Researcher: The surface this antibody Fv covers is a helical face of tubulin-specific chaperone A from Dimargaritaceae.

The target sequence is: MSLRDLTIKTNTLKRVLNDEQYYLKEAASQRTHIDKLRADGADEYVIRKQVEVLDETLNMLPDSKKRIAKAVEDLKTLMDTHPTTFKGSQELKKAQDVLGSINYDA

The starting heavy (HC) and light (LC) chains are: VH: EVQLVESGAEVKKPGSSVKVSCKASGGTFSDHGVTWVRQAPGQGLEWVGGFNPIYGRINYAQKFQGRVTITADESTSTAYMELTSLTSEDTAVYYCARDSEGDLYALGPWGQGTLVTVSS VL: DIQLTQSPSSLSASVGDRVTITCQASQDVIGFLNWYQQKPGKAPNLLIYDADILETGVPSRFRGSGSGTDFTFTISSLQPEDIATYYCQQDGYYTPTFGQGTRLEIK

Predicted starting complex, target first:
Amino acid sequence: MSLRDLTIKTNTLKRVLNDEQYYLKEAASQRTHIDKLRADGADEYVIRKQVEVLDETLNMLPDSKKRIAKAVEDLKTLMDTHPTTFKGSQELKKAQDVLGSINYDA
Amino acid sequence: EVQLVESGAEVKKPGSSVKVSCKASGGTFSDHGVTWVRQAPGQGLEWVGGFNPIYGRINYAQKFQGRVTITADESTSTAYMELTSLTSEDTAVYYCARDSEGDLYALGPWGQGTLVTVSS
Amino acid sequence: DIQLTQSPSSLSASVGDRVTITCQASQDVIGFLNWYQQKPGKAPNLLIYDADILETGVPSRFRGSGSGTDFTFTISSLQPEDIATYYCQQDGYYTPTFGQGTRLEIK
Repeated sequence: MSLRDLTIKTNTLKRVLNDEQYYLKEAASQRTHIDKLRADGADEYVIRKQVEVLDETLNMLPDSKKRIAKAVEDLKTLMDTHPTTFKGSQELKKAQDVLGSINYDA
Repeated sequence: EVQLVESGAEVKKPGSSVKVSCKASGGTFSDHGVTWVRQAPGQGLEWVGGFNPIYGRINYAQKFQGRVTITADESTSTAYMELTSLTSEDTAVYYCARDSEGDLYALGPWGQGTLVTVSS
Repeated sequence: DIQLTQSPSSLSASVGDRVTITCQASQDVIGFLNWYQQKPGKAPNLLIYDADILETGVPSRFRGSGSGTDFTFTISSLQPEDIATYYCQQDGYYTPTFGQGTRLEIK
């Protein structure tokens, strides 16, 4: 096991966290667009199509949560099975910082 | 160690369809995404579409929407790309690729490429 | 779609030279930028993913850096086997796209 493995798992976690943020941001933008269409009196068919787009975005979120949980587990397992291997490294500090950001939200 | 082996070259007439296969050996597709990228002669790389088994979703580039279908058979570890209504502009080498172990979307192993030639 | 523009489109360099290729994205891709090497007649080969992580088995003379919209790929000491075309690729939420490629030749 190497500092490269720690970096990879840390960046995997960062990636899946960013993916979730993109889906949340996209859903919020789509909701705002739908609200504007309704306020402007747009055709019901147009509104329905935009709701379908929103639903597709929302359907990404359950799988995003599973990917985050797995990435956290993989990173923690690596750190727990090698308690002294990475000591003092910048890579370990980065991993701890990313994990700390998640624990605050839980 | 994972190798992707694609089906053989094809010569097709305009208006017909082609189905390219991509078989994984030394591993599977079950936890990995499959992506199709093409390269016309002397040109750069162009993304066609991708299958991501984690999300259960397939995305296609807009220019291929309605003409391309990507499927997979987990029991044989084989992915397929079918392209219909072929024109001479579809002449290209078609590559399959799998995501890398360390990133969900970076393309790790690539197939050897399948030349599809569309001519009348 | 996010457009990626590589610079230069081609270059010639001598063995042992430091080679630098840039990739500029039309929108912020954070660090979701990959680099591929393609030798003539061969499939592309992943060198670097997530801007700066070397794929397994890739020689340490290859390096990536950058974030946001501006990314750099460097070969610290050019070797004869590095003759290839190099592509950047973004793989964010939007449709993945490739740069136009940079052809590298040895003088």

Modeller: All structures and binding outcomes here are computed, not measured. Numbering is sequential along each chain, and residues marked HC or LC are the binder's. Each variant is compared with the template, the best design so far. That is initially the starting Fv, which has no reliable pose.

Researcher: What happens with L to M at HC position 107, in CDR-H3, and I to N at LC position 30, in CDR-L1?

Modeller: Predicted binding is improved, and this becomes the template. A pose emerges in which LC N30 hydrogen-bonds to target N18, as isoleucine's side chain cannot. HC M107 makes no lasting contact, but the two effects cannot be separated.

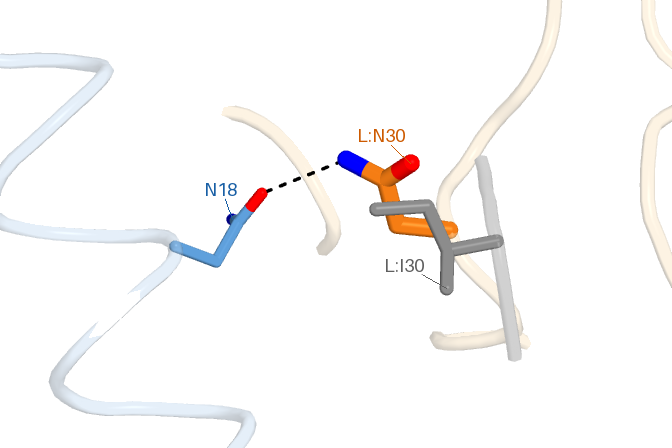
LC I30N beside target N18, with the old binder overlaid on the new pose; old side chains are gray, new ones orange and target residues blue. In every panel, a dashed line is a polar contact in that particular model; a bond that most other predictions lack is treated as absent in the text.

Researcher: And Y to N at LC framework position 49?

Modeller: Predicted binding is essentially unchanged, so the template stays. Tyrosine grazes target R4 and I8, and asparagine grazes target N11, trading one marginal contact for another.

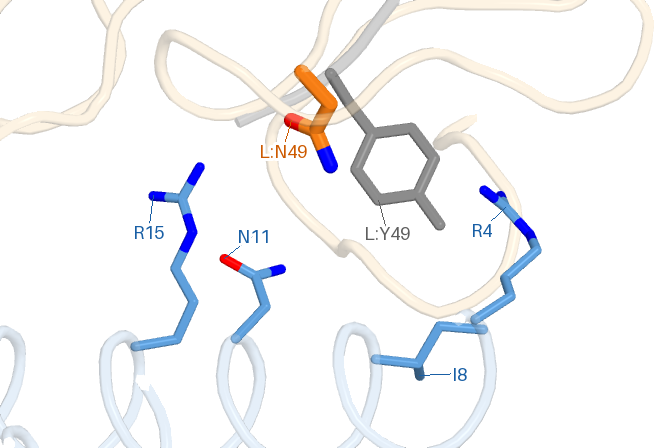
LC Y49N with target R4, I8, N11 and R15.

Researcher: Take P to E at HC position 53, Y to E at HC 105 and Y to V at LC 94.

Modeller: Together they leave predicted binding about unchanged and are not kept. HC E105 still packs against target R15 but lacks tyrosine's hydrogen bond to target D19. LC V94 gives up target Y22, and HC E53 has no stable contact. The pose shifts, and new CDR-H2 packing may offset the losses.

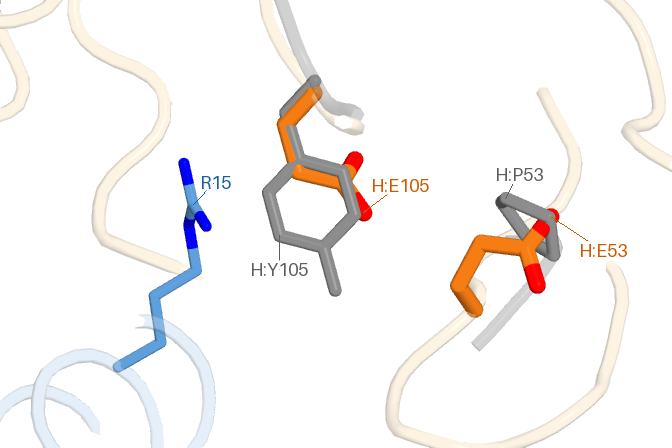
HC Y105E and P53E with target R15, the old binder overlaid on the new pose.

Researcher: What about I to V at HC position 54, in CDR-H2?

Modeller: With predicted binding effectively unchanged, the template stands. Both residues pack against target R67 and share a backbone hydrogen bond with it, so the extra carbon seems dispensable.

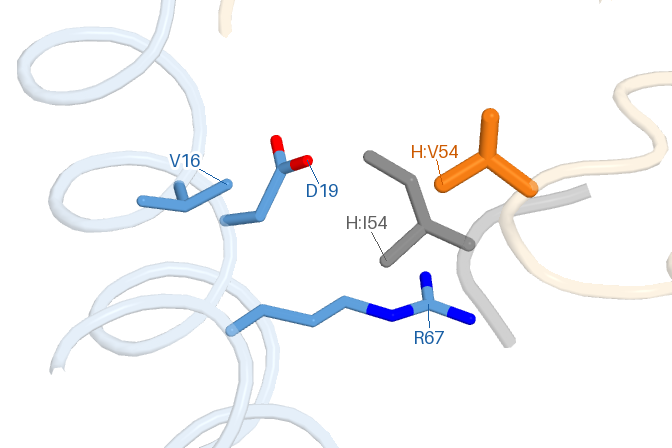
HC I54V with target V16, D19 and R67.

Researcher: And F to Y at LC position 32, in CDR-L1?

Modeller: Predicted binding is reduced, and phenylalanine stays. Its ring lies against target K14, R15 and N18, whereas the variant has no reliable pose. Perhaps that snug site cannot accommodate a hydroxyl.

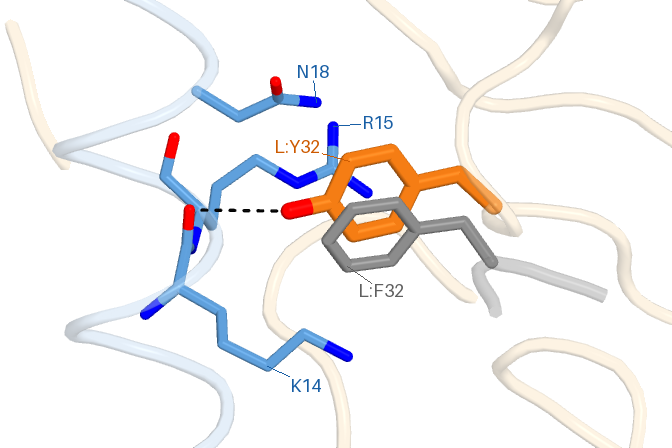
LC F32Y with target K14, R15 and N18.

Researcher: How does Y to W at LC position 94, in CDR-L3, fare?

Modeller: It leaves predicted binding about unchanged and is not adopted. The larger ring reaches target Y23 as well as Y22, and HC D103 gains a hydrogen bond to target N11, without evident benefit.

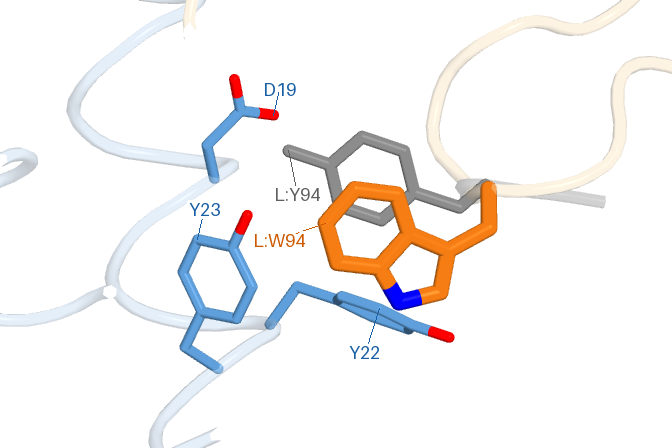
LC Y94W with target D19, Y22 and Y23.

Researcher: Consider G to E at HC position 102 and D to E at HC 103, both in CDR-H3, with G to S at LC 92.

Modeller: Predicted binding is improved, and all three enter the template. Where glycine only brushed target I8, HC E102 forms a salt bridge with target R4. HC 103 keeps its bridge to target R15, and LC 92 its backbone hydrogen bond to target N18. The new charge pair plausibly outweighs lost contacts at LC T56 and Y94, though no substitution is isolated.

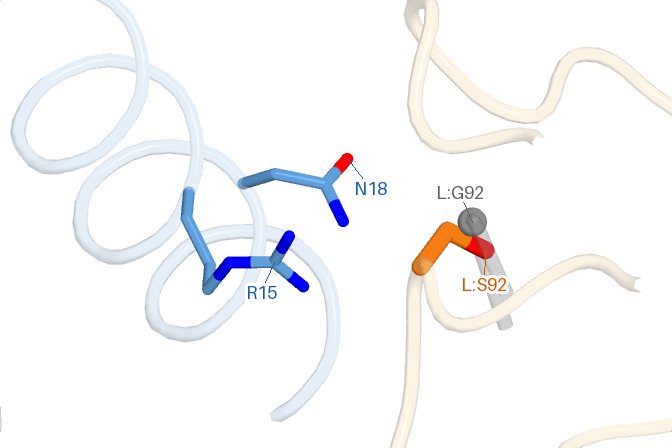
LC G92S with target R15 and N18.

Researcher: What of R to M at HC position 57 with N to I at LC 30?

Modeller: The pair reduces predicted binding and is dropped. HC R57 packs against target M60, while methionine only skims target Y23. LC I30 packs against target N18 more than asparagine does here, but cannot hydrogen-bond through its side chain. Either could be responsible.

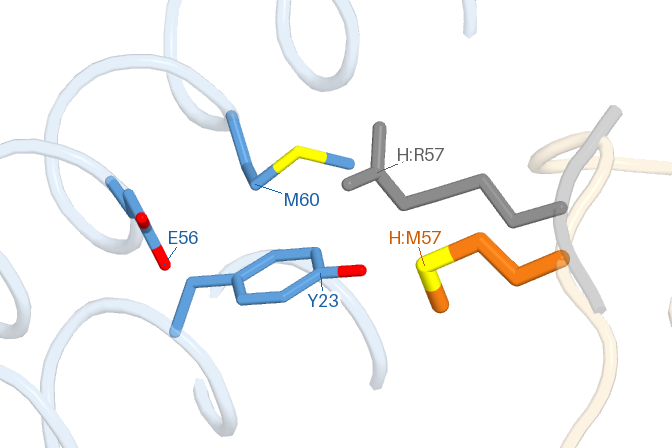
HC R57M with target Y23, E56 and M60.

Researcher: And Y to W at LC position 49?

Modeller: Predicted binding is greatly improved, giving a new template. Tyrosine hardly reaches target R4 and I8, but tryptophan packs against target N11, and HC E102 now rests on target I8. The broader ring probably fills space that tyrosine and asparagine leave open, even though LC D50 loses a salt bridge to target R15.

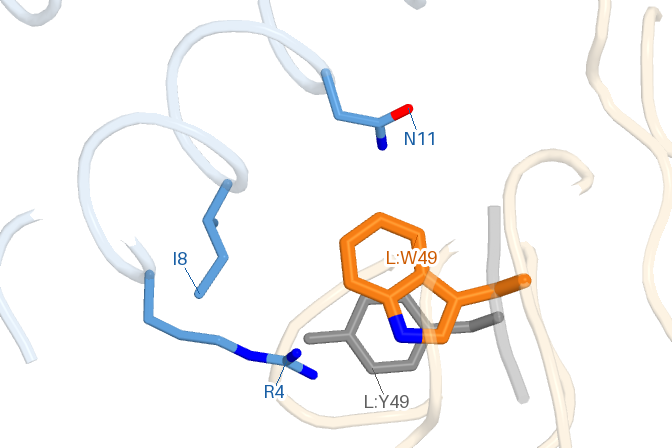
LC Y49W with target R4, I8 and N11.

Researcher: Suppose W goes to Y at LC position 49, with D to E at LC 52, in CDR-L2.

Modeller: Predicted binding is sharply reduced, so the template holds. The ring's packing against target N11 disappears, as do LC 52's salt bridge to target K94 and several CDR-H3 contacts. Removing tryptophan probably explains much of this, given its effect alone.

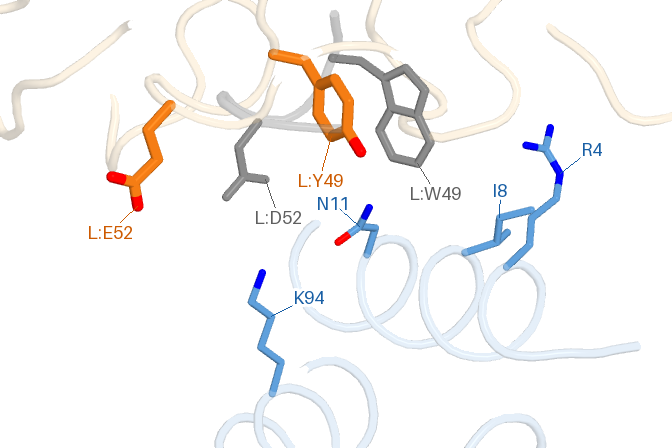
LC W49Y and D52E with target R4, I8, N11 and K94.

Researcher: What about S to W at LC position 92 and Y to I at LC 93, in CDR-L3?

Modeller: They strongly reduce predicted binding and are discarded. LC W92 adds packing against target N18, but LC I93 loses tyrosine's contact with target Y22. Hydrogen bonds from LC N30 and HC E103 also vanish. Crowding, the missing ring or both may be the cause.

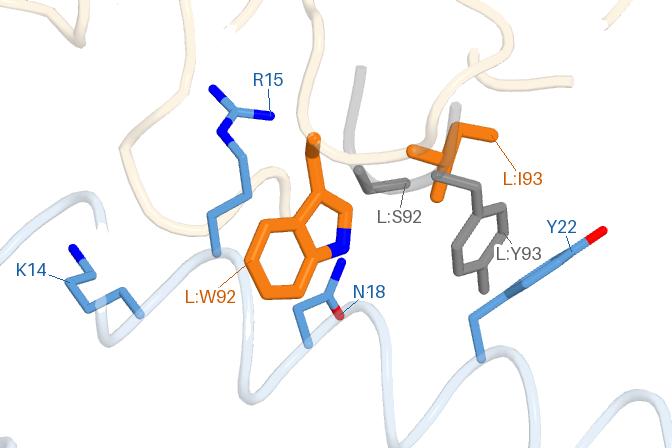
LC S92W and Y93I with target K14, R15, N18 and Y22.

Researcher: And Y to F at HC position 55, in CDR-H2?

Modeller: Here predicted binding is reduced, and tyrosine stays. Phenylalanine still packs against target D19, Y23 and M60, but loses the hydrogen bond to D19 and the contact with target R67. The hydroxyl appears to anchor the ring.

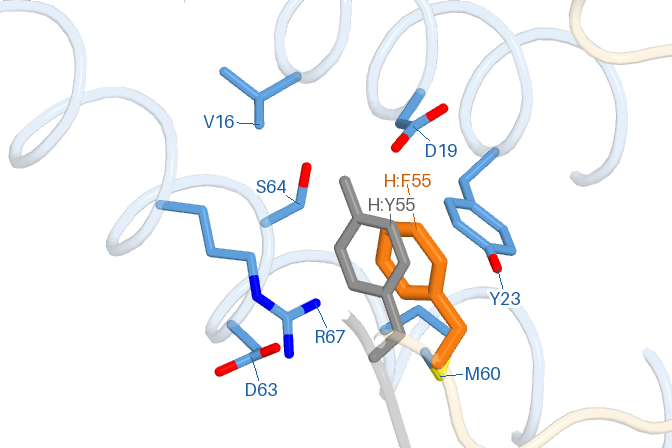
HC Y55F with target V16, D19, Y23, M60, D63, S64 and R67.

Researcher: Take P to S at HC position 53, D to E at LC 52 and Y to G at LC 93.

Modeller: This variant has reduced predicted binding and is set aside. Neither residue at HC 53 holds a contact, and LC E52 keeps the bridge to target K94. Glycine at LC 93 scarcely meets target Y22, making the lost ring a likely, though unisolated, cause.

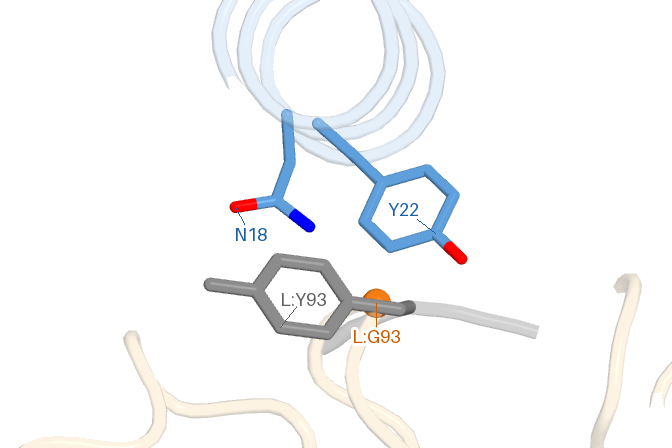
LC Y93G with target N18 and Y22.

Researcher: How about E to D at HC position 103 with F to Y at LC 32?

Modeller: Predicted binding is greatly reduced, and neither is kept. No reliable pose remains to support HC 103's bonds to target N11 and R15 or LC 32's packing. Tyrosine alone also unsettles the pose, so aspartate's share is unclear.

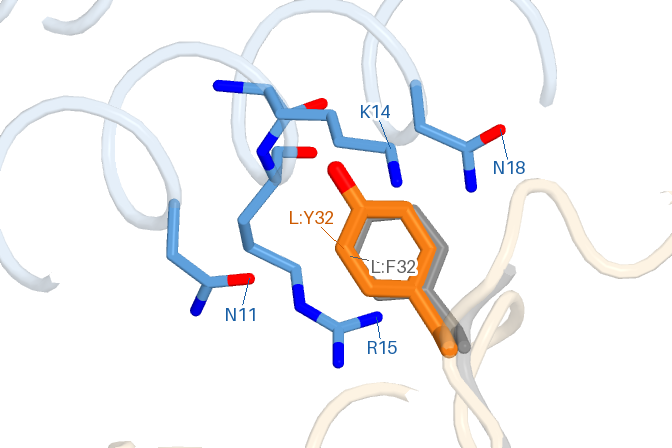
LC F32Y with target N11, K14, R15 and N18, the variant overlaid on the template's pose.

Researcher: And P to W at LC position 96, in CDR-L3?

Modeller: That improves predicted binding and becomes the template. Neither residue makes lasting contact with the target, so the effect seems indirect, perhaps through loop positioning. HC R57 gains packing and a salt bridge with target E56, and LC D50 packs against target N11.

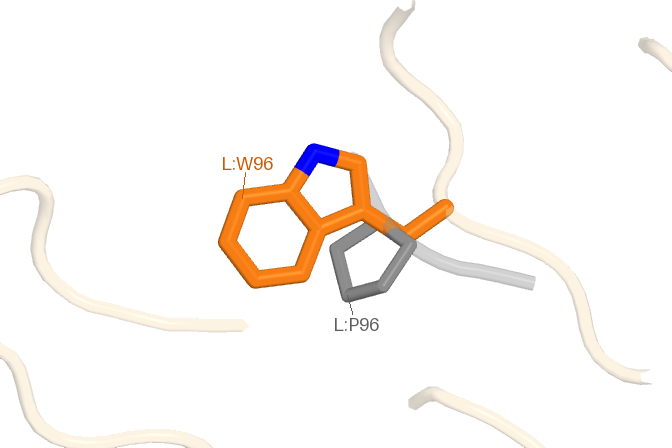
LC P96W, with no target residue near enough to draw.

Researcher: What does I to L at LC position 53, in CDR-L2, do?

Modeller: Predicted binding is markedly reduced, so isoleucine stays. Both isomers pack against target T7, so local contacts do not explain it. Elsewhere, HC L104 gains packing while HC E103 loses its bridge to target R15, suggesting CDR-H3 sits differently.

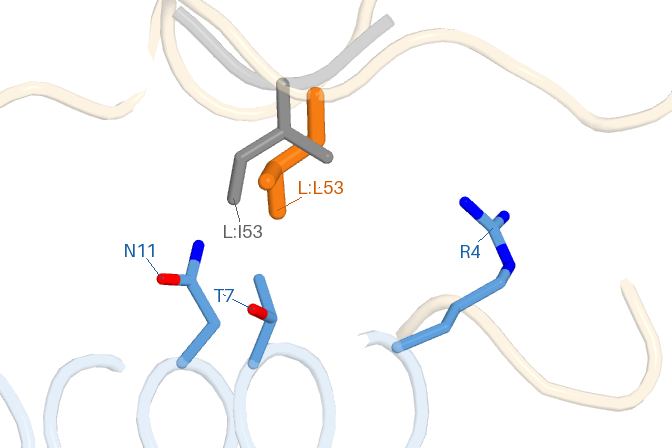
LC I53L with target R4, T7 and N11.

Researcher: Now combine that substitution with G to Q at LC position 31 and D to S at LC 91.

Modeller: Predicted binding is reduced, and the template remains. LC Q31 adds hydrogen bonds to target N11 and K14, and LC L53 still meets target T7. However, LC S91 replaces a salt bridge to target R15 with a hydrogen bond, and the contacts of LC W49 with target N11 and HC R57 with target E56 disappear. Individual contributions are uncertain.

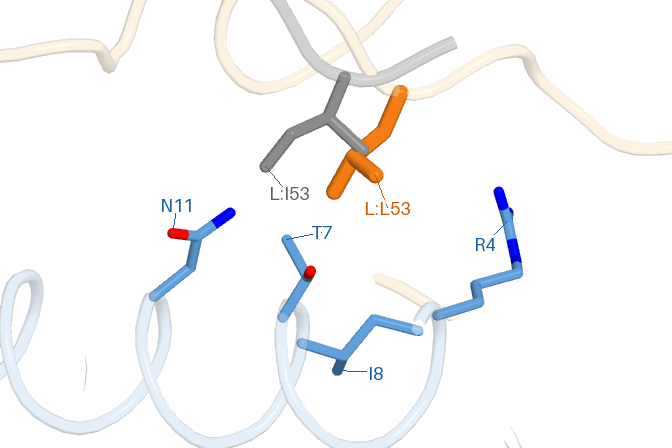
LC I53L with target R4, T7, I8 and N11.

Researcher: And Y to F at HC position 55, Y to K at LC 93 and Y to F at LC 94?

Modeller: The combination reduces predicted binding and is not kept. Both LC residues still pack against target Y22, and LC F94 adds target Y23. HC F55 again loses the hydrogen bond to target D19, which probably contributes, and HC R57 lets go of target E56.

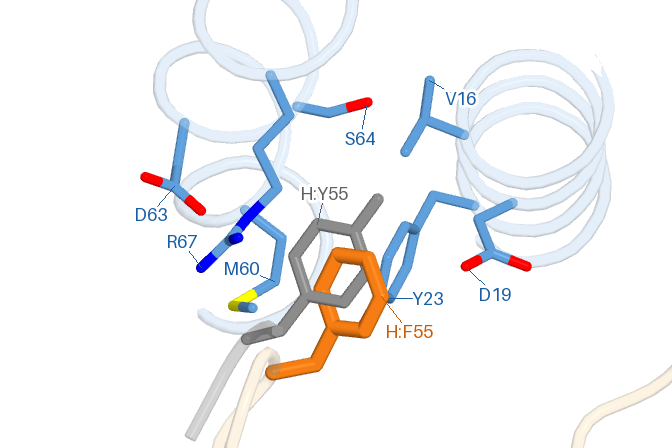
HC Y55F with target V16, D19, Y23, M60, D63, S64 and R67.

Researcher: Which design is best overall?

Modeller: The template carrying HC G102E, D103E and L107M with LC I30N, Y49W, G92S and P96W. Its predicted binding is greatly improved over the start, and its modelled interface is confident.

Its sequences are: VH: EVQLVESGAEVKKPGSSVKVSCKASGGTFSDHGVTWVRQAPGQGLEWVGGFNPIYGRINYAQKFQGRVTITADESTSTAYMELTSLTSEDTAVYYCARDSEEELYAMGPWGQGTLVTVSS VL: DIQLTQSPSSLSASVGDRVTITCQASQDVNGFLNWYQQKPGKAPNLLIWDADILETGVPSRFRGSGSGTDFTFTISSLQPEDIATYYCQQDSYYTWTFGQGTRLEIK

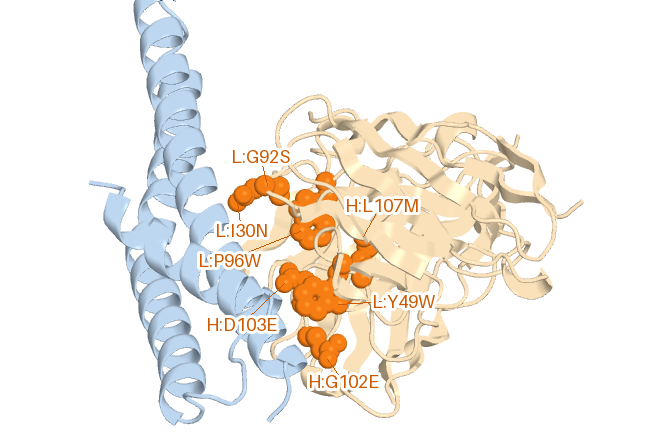
The final complex, with the target pale blue, the binder pale orange and side chains differing from the start as orange spheres.

Researcher: What does this target want from a binder?

Modeller: The predictions favor acids facing its basic residues: HC E102 at target R4, HC E103 and LC D91 at target R15, and LC D52 at target K94. HC R57 answers target E56, while small polar LC N30 and S92 hydrogen-bond to target N18.

They also favor particular rings: LC W49 against target N11, LC F32 across target K14, R15 and N18, LC Y93 against target Y22, and HC Y55 with its hydroxyl at target D19. Tryptophan at LC 96 seems to help indirectly, and HC 54 and LC 94 tolerate similar side chains.

They disfavor adding a hydroxyl at LC 32, removing it at HC 55, shrinking LC W49 and putting leucine at LC 53. On this surface, even conservative substitutions can reduce predicted binding.